Editing a minibinder against a DUF3515 family protein

The surface that the binder covered was a patch of small and nonpolar side chains, drawn from helices, strands and loops, with arginines and aspartates among them. It belonged to our target, a DUF3515 family protein from Propionibacteriales. Nothing here rests on a binding measurement: the structures and the effects of the edits were all predicted.

The target sequence: MLTALASRRPSPRGVAGAAVLSAGLLLSGCGGDDVHVDRFPVSAAGHETCQRLLSVLPDTVAEQRRRTVTGSTYAAAWGDPAIVLRCGAPLPKSFAGDPCITRNGIGWSVPSDQADDLHLDAVMTLAFRSPVLQVRVPAHYRPNGPAEVMADLDAVVRAHTVSTGKHCS

The starting binder, 71 residues long: MSEAEKLLEKLKGKDGKEGKKIIDNFIEELEKSDSEESKKIIKYYKEKQKEQPGDGFALYFEVYLFELKAQ

At the start, the binder's fourth helix made most of the contact. Its L59, Y60 and V63 gathered around target I101, and its F66 lay against target A147 and E148. Binder E62 and E67 formed salt bridges with target R142 and R103, respectively. Earlier in the binder chain, L8 and K12 touched target P143, and K14 made a backbone hydrogen bond with target L118. A script chose the edits, applying each trial to the best design so far, which I will call the reference.

The first trial was E to I at position 67, and the forecast was a large impairment. Binder E67 had paired with target R103, and with isoleucine there, the binder could not be placed on the target with confidence. Presumably a hydrocarbon was a poor substitute for an acid beside that arginine.

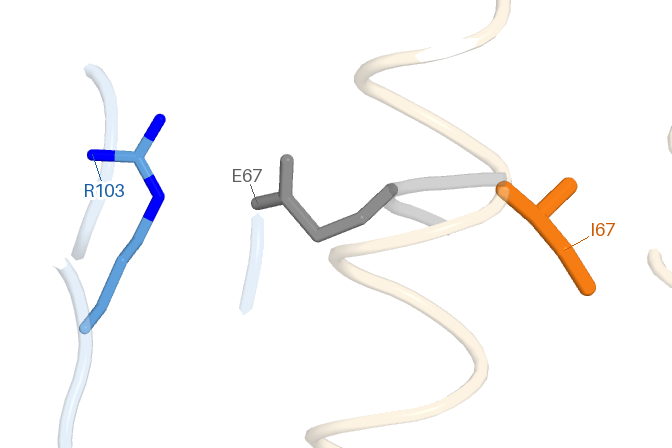
E to I at binder position 67, with the old side chain in gray, the new one in orange and target R103 in blue. Only one of the repeated predictions is pictured each time, with dashes for its possible hydrogen bonds; the text goes by what most predictions agree on, which may be fewer bonds.

Once D to P at position 55 was introduced in trial 2, the predicted interaction strengthened. In this binder loop, the aspartate had hydrogen-bonded to target S112, but it also sat near the negative charge of target D116. Proline rested against S112 instead, and binder K12 gained a hydrogen bond to the backbone of target H140. Less repulsion and a stiffer loop may both have helped. This design became the reference.

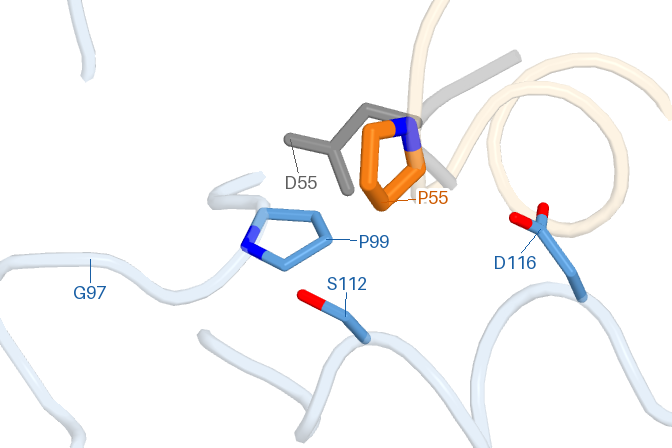
D to P at position 55, with target G97, P99, S112 and D116.

Against that reference, trial 3, F to H at position 66, was predicted to leave a far poorer binder. Phenylalanine had by now been lying across target N144, A147 and E148. Histidine kept the latter two but lost N144, and the bond from binder K12 to target H140 disappeared. A smaller, more polar ring apparently covered this target helix less well.

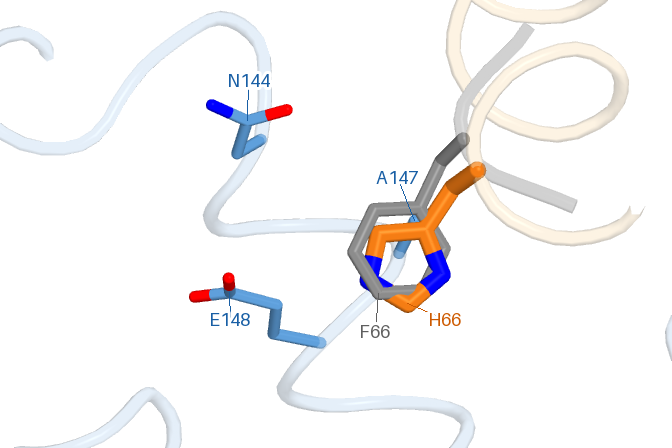
F to H at position 66, with target N144, A147 and E148.

Trial 4 modified the binder through K to M at position 12, and its predicted affinity fell. Methionine preserved this loop's contact with target P143, but the hydrogen bond to the H140 backbone was gone. Binder G13 gained a backbone bond to target H119, which seemingly did not make up for the missing lysine amino group.

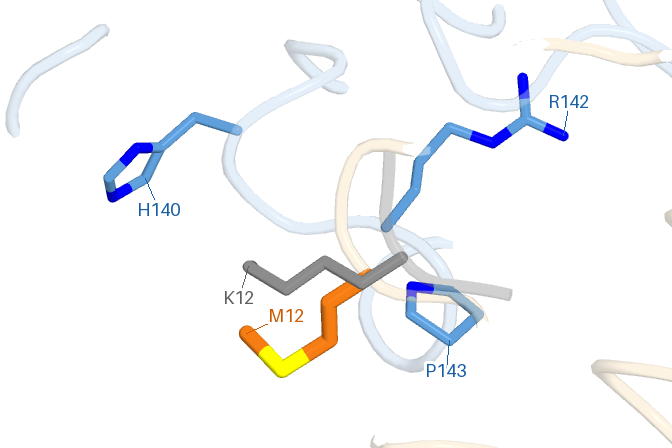
K to M at position 12, with target H140, R142 and P143.

Trial 5 combined E to L at position 62, F to M at position 66 and E to Q at position 67. The computed verdict was a severe impairment. Both salt bridges vanished: binder L62 touched only target P143, and Q67 merely leaned on target R103. M66 retained the phenylalanine's partners, while binder L8 and K12 left P143. I would suspect the lost charges, though the edits could not be separated.

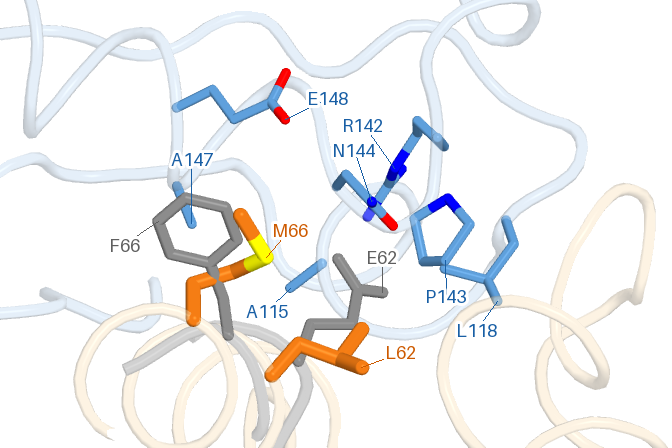
F to M at position 66 and E to L at position 62, with target residues including L118, R142, P143 and A147.

With F to K at position 66 in trial 6, the modelled interaction weakened sharply. No reliable arrangement of the complex emerged, so there were no new contacts to read. As with histidine, the likely trouble was a polar group where a nonpolar ring had covered target A147 and its neighbours. The nearby negative charge of target E148 offered no apparent rescue.

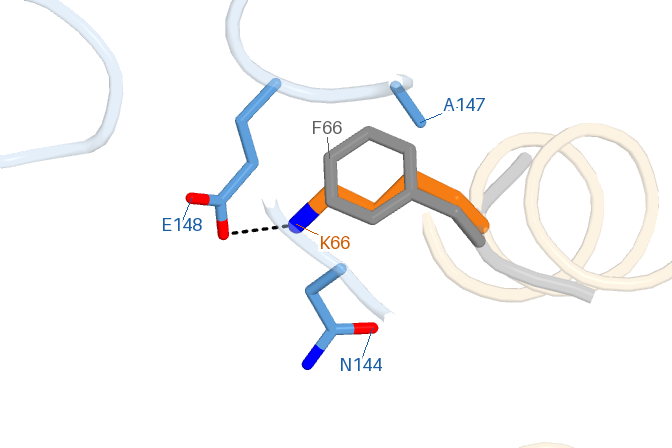
F to K at position 66, with target N144, A147 and E148.

In trial 7, L to V at position 11 was predicted to make a much poorer binder. This leucine in the binder's first helix had only grazed target L118. Valine contacted both L118 and P143, and binder G13 and D15 gained backbone bonds to target H119, although K12 lost its bond to target H140. The contacts did not readily explain so large a drop.

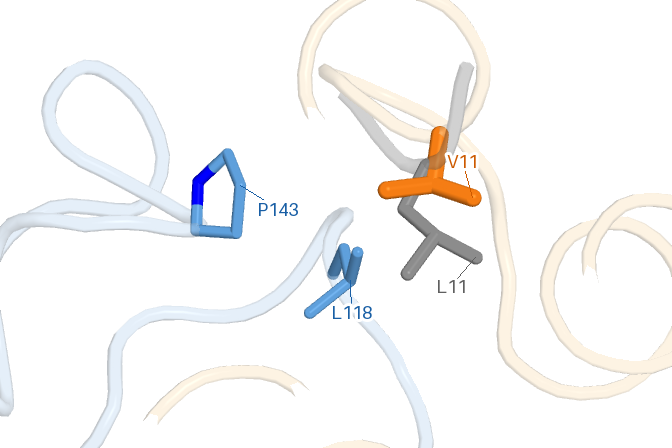
L to V at position 11, with target L118 and P143.

Trial 8 brought K to S at position 12, K to L at position 14 and F to N at position 66, and expected affinity fell steeply. The binder's placement became uncertain. Its lysines had engaged target H140, P143 and L118, and its phenylalanine had covered the helix around target A147. Shorter side chains at 12 and 66 plausibly gave up too much, but no single edit could be blamed.

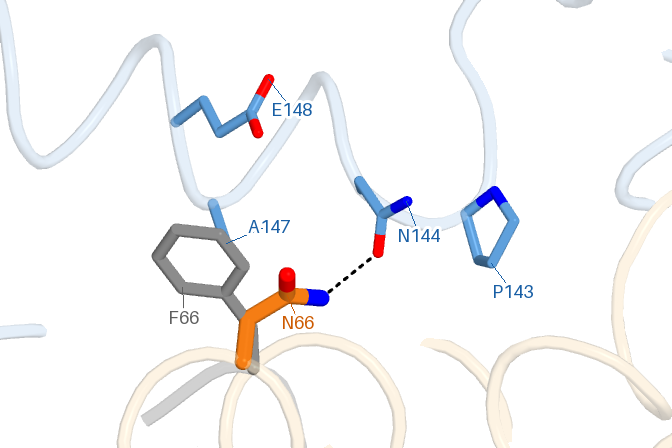
F to N at position 66, with target P143, N144, A147 and E148.

Trial 9 joined G to I at position 56, A to V at position 58 and E to D at position 62: a probable impairment, and a large one. Binder positions 56, 57 and 58 all lost their backbone hydrogen bonds to target D116. Isoleucine lay against target P99 and A115 instead, and valine against target L118. The aspartate, though still negative, made no bridge to target R142. Added bulk may have displaced the start of the helix, and the shorter acid may have lacked reach.

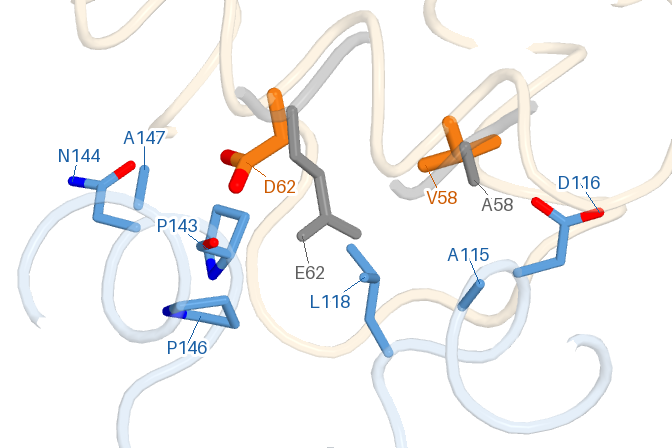
E to D at position 62 and A to V at position 58, with target residues including A115, D116, L118 and P143.

When trial 10 introduced L to Q at position 8, F to S at position 57 and A to S at position 58, the predicted interaction weakened greatly, leaving no trustworthy model of the complex. Binder L8 had touched target P143, and the other two had offered their backbones to target D116. Serine has those same backbone groups, so the cost may have come from lost nonpolar packing or a less stable helix.

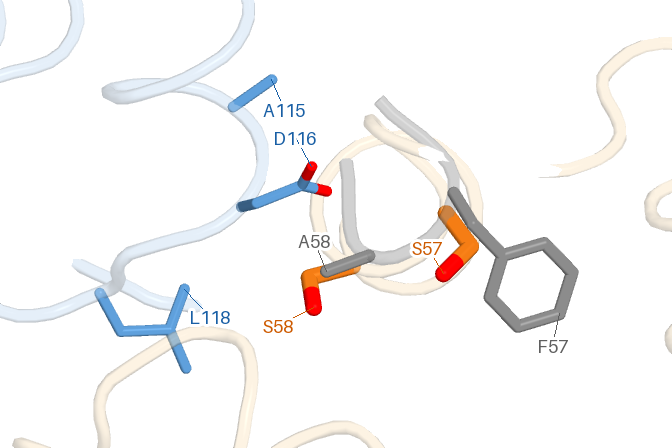
A to S at position 58 and F to S at position 57, with target A115, D116 and L118.

Trial 11, with G to K at position 16, E to L at position 67 and K to Y at position 69, was computed to give a far poorer binder. The new lysine reached target D116, and the tyrosine hydrogen-bonded to target N144, both from positions that had scarcely made contact. Leucine, however, could only rest against target R103. That lost salt bridge was a plausible cause, in keeping with the first trial.

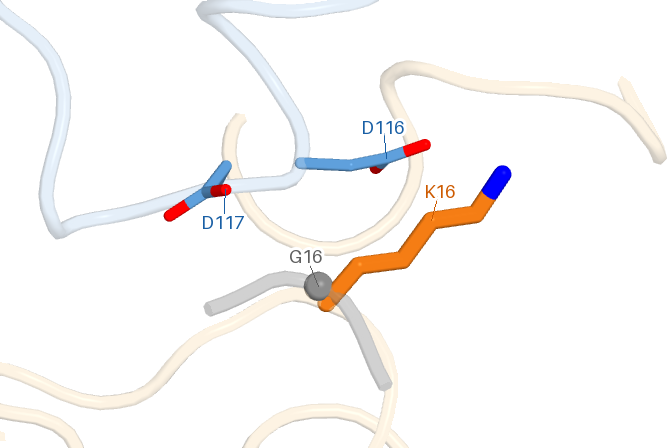
G to K at position 16, with target D116 and D117.

Trial 12 changed P to L at position 55, and predicted affinity dropped a long way. The side chain traded target S112 for P99. Binder A58 lost its bond to target D116, K12 its bond to target H140, and E62 its contact with target L118. Leucine is also uncharged, so proline probably contributed through its shape or rigidity, beyond simply removing an acid.

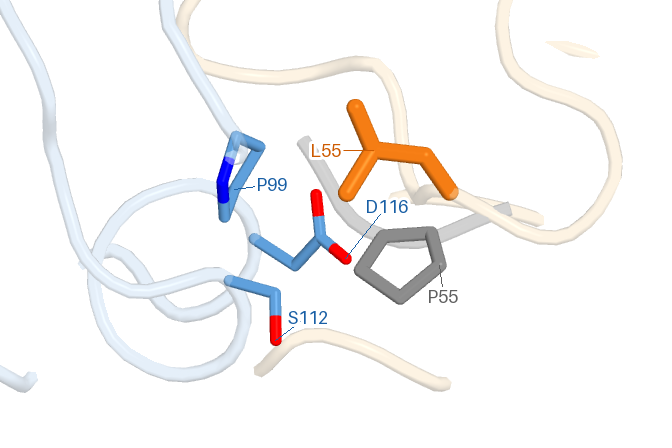
P to L at position 55, with target P99, S112 and D116.

For trial 13, K to L at position 12, the forecast was a heavy impairment. Leucine settled against target L118 and P143 without the hydrogen bond to H140. Binder L8 left P143, and K14 lost its backbone bond to L118, despite some new packing along the fourth helix. Together with the methionine result, this suggested that nonpolar contact could not replace lysine's polar tip.

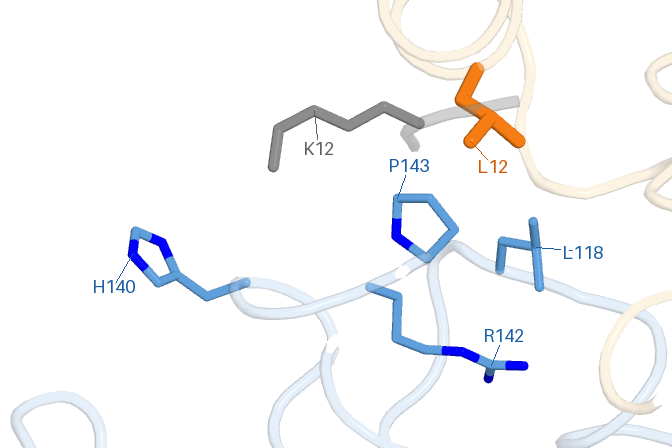
K to L at position 12, with target L118, H140, R142 and P143.

Once G to A at position 16 went in, in trial 14, the modelled interaction strengthened. Glycine, in the binder's second helix, had only brushed target D116 and D117, whereas alanine sat against D116. Binder L59 switched its backbone bond from target A115 to D116, while K12 and P55 lost their packing on target P143 and S112. The methyl group may have filled a small gap or steadied the helix. The new reference carried both P55 and A16.

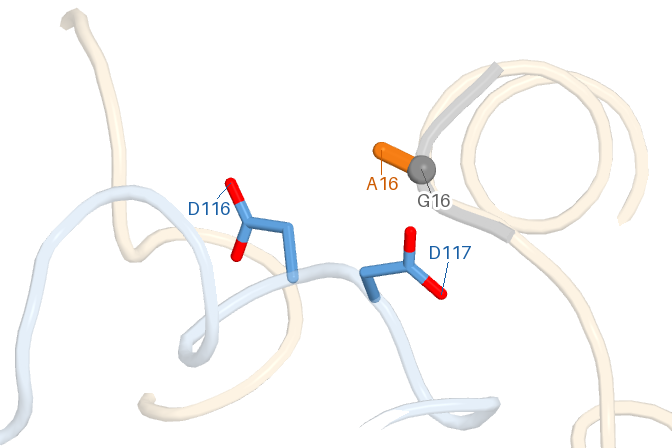
G to A at position 16, with target D116 and D117.

Trial 15 made F to M at position 57, F to W at position 66 and E to D at position 67, which together were predicted to leave a better binder. Methionine kept the backbone bond to target D116, and aspartate kept the bridge to target R103. Tryptophan covered target N144, A147 and E148 and extended to A151. Binder Q52 also gained a hydrogen bond to the backbone of target C100, K12 returned to target P143, and the L59 backbone returned to target A115. The broader ring was an attractive explanation, but no trial isolated it. All three edits passed into the reference.

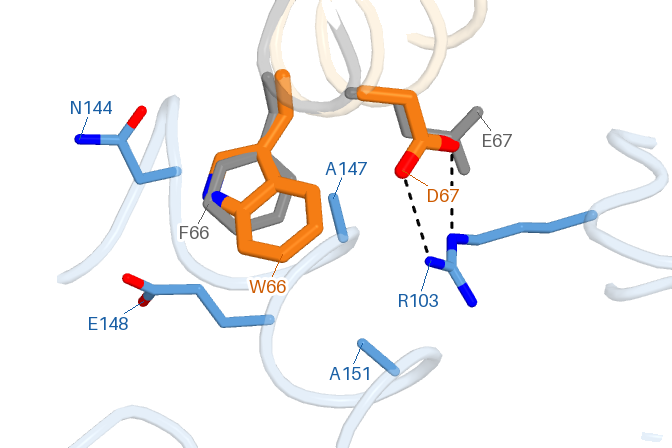
F to W at position 66 and E to D at position 67, with target R103, N144, A147, E148 and A151.

In trial 16 the edit was E to R at position 62, and computed affinity plunged. Glutamate had lain against target L118 and P143 while pairing with R142. With arginine, no dependable placement was found, most likely because a positive charge now faced another.

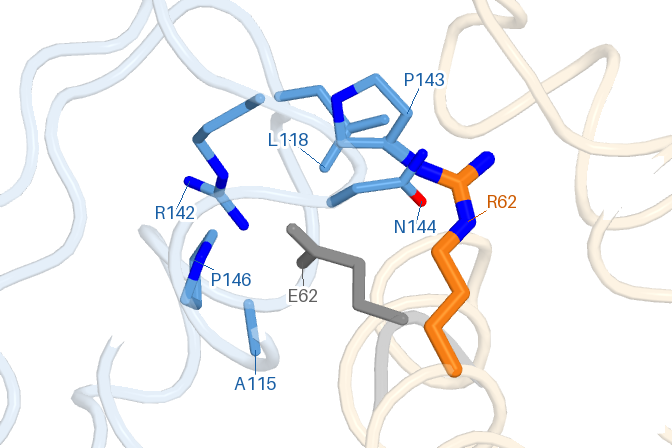
E to R at position 62, with target residues including L118, R142 and P143.

Trial 17 was M to H at position 57: a probable impairment, by a wide margin. The backbone bond to target D116 survived. Binder Y60 lost target P99, while G13 and L59 gained contacts with target H119 and P146. These small shifts left the size of the loss unexplained.

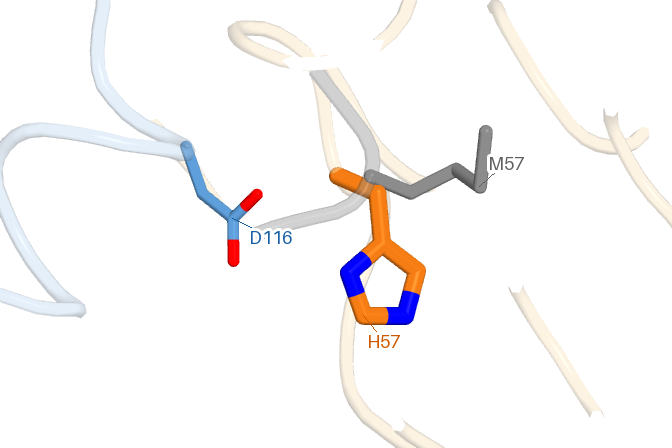
M to H at position 57, with target D116.

After Q to Y at position 52 in trial 18, the predicted interaction weakened greatly. This loop residue exchanged its hydrogen bond to the target C100 backbone for contact with P99. Binder Y60 took up a bond to C100, but K12 lost the bond it was by then making to the target R142 backbone, and A58 no longer packed against target D116. The bulky ring may have shifted how the binder sat.

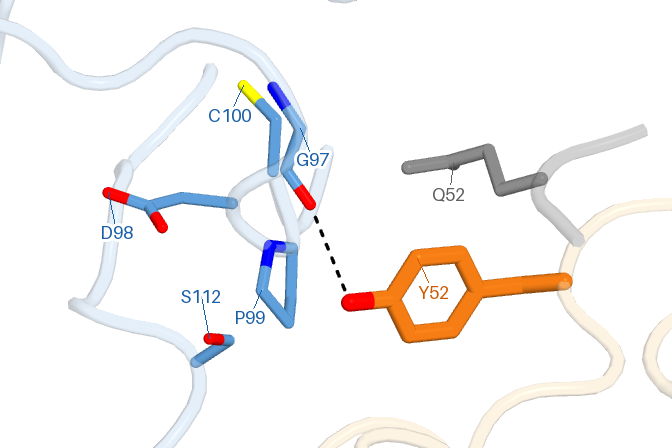
Q to Y at position 52, with target G97, D98, P99, C100 and S112.

Trial 19, V to A at position 63, was predicted to leave a far weaker binder. Valine had nestled among target I101, R103 and M150, and with alanine the complex could not be modelled with confidence. Removing two methyl groups probably left a hollow in the middle of the interface.

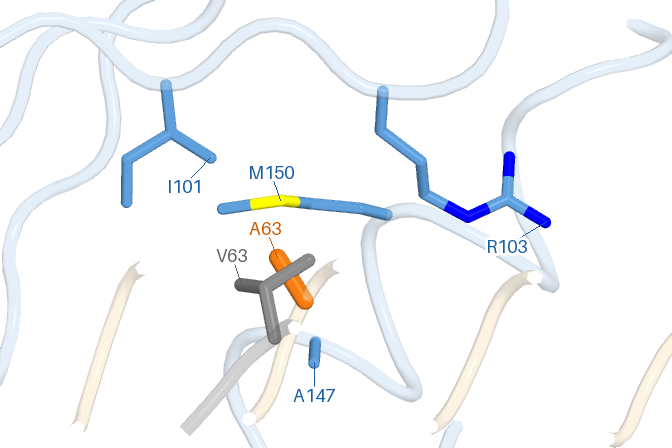
V to A at position 63, with target I101, R103, A147 and M150.

The best design overall was therefore the one from trial 15, carrying A16, P55, M57, W66 and D67. It was predicted to be far better than the start, and its interface was modelled with confidence.

Its sequence: MSEAEKLLEKLKGKDAKEGKKIIDNFIEELEKSDSEESKKIIKYYKEKQKEQPGPGMALYFEVYLWDLKAQ

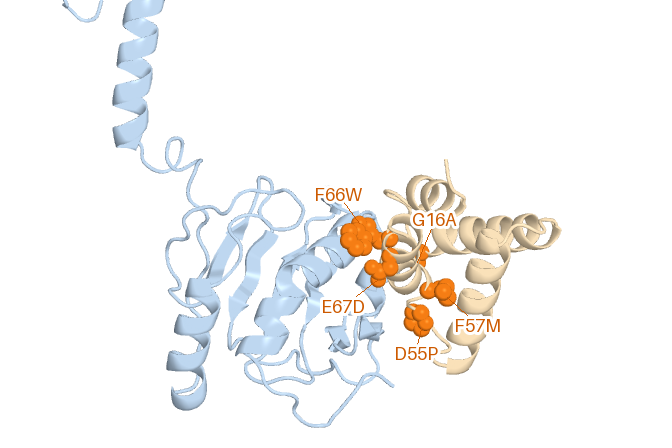
The whole final complex, with the target in pale blue, the binder in pale orange and the side chains that differ from the start as orange spheres.

So what did this target want from a binder? The predictions favored a helix with a nonpolar face and two well-placed acids. Binder L59, Y60 and V63 covered the area around target I101, although only V63 was tested. Position 66 did best with a large aromatic ring, phenylalanine or tryptophan, over target A147. Position 62 called for glutamate opposite target R142, while position 67 accepted either acid opposite target R103.

Around that helix, the predictions favored proline at binder position 55 and small residues at 56 and 58, where the backbone met target D116, with methionine or phenylalanine between them. They also favored leucine at 11, alanine at 16, and lysine at 12 and glutamine at 52 to hydrogen-bond with the target's backbone. The things to avoid were neutralizing or reversing the acids, shrinking V63, putting polar residues at 57 or 66, and trading hydrogen bonds in the binder's loops for bulk.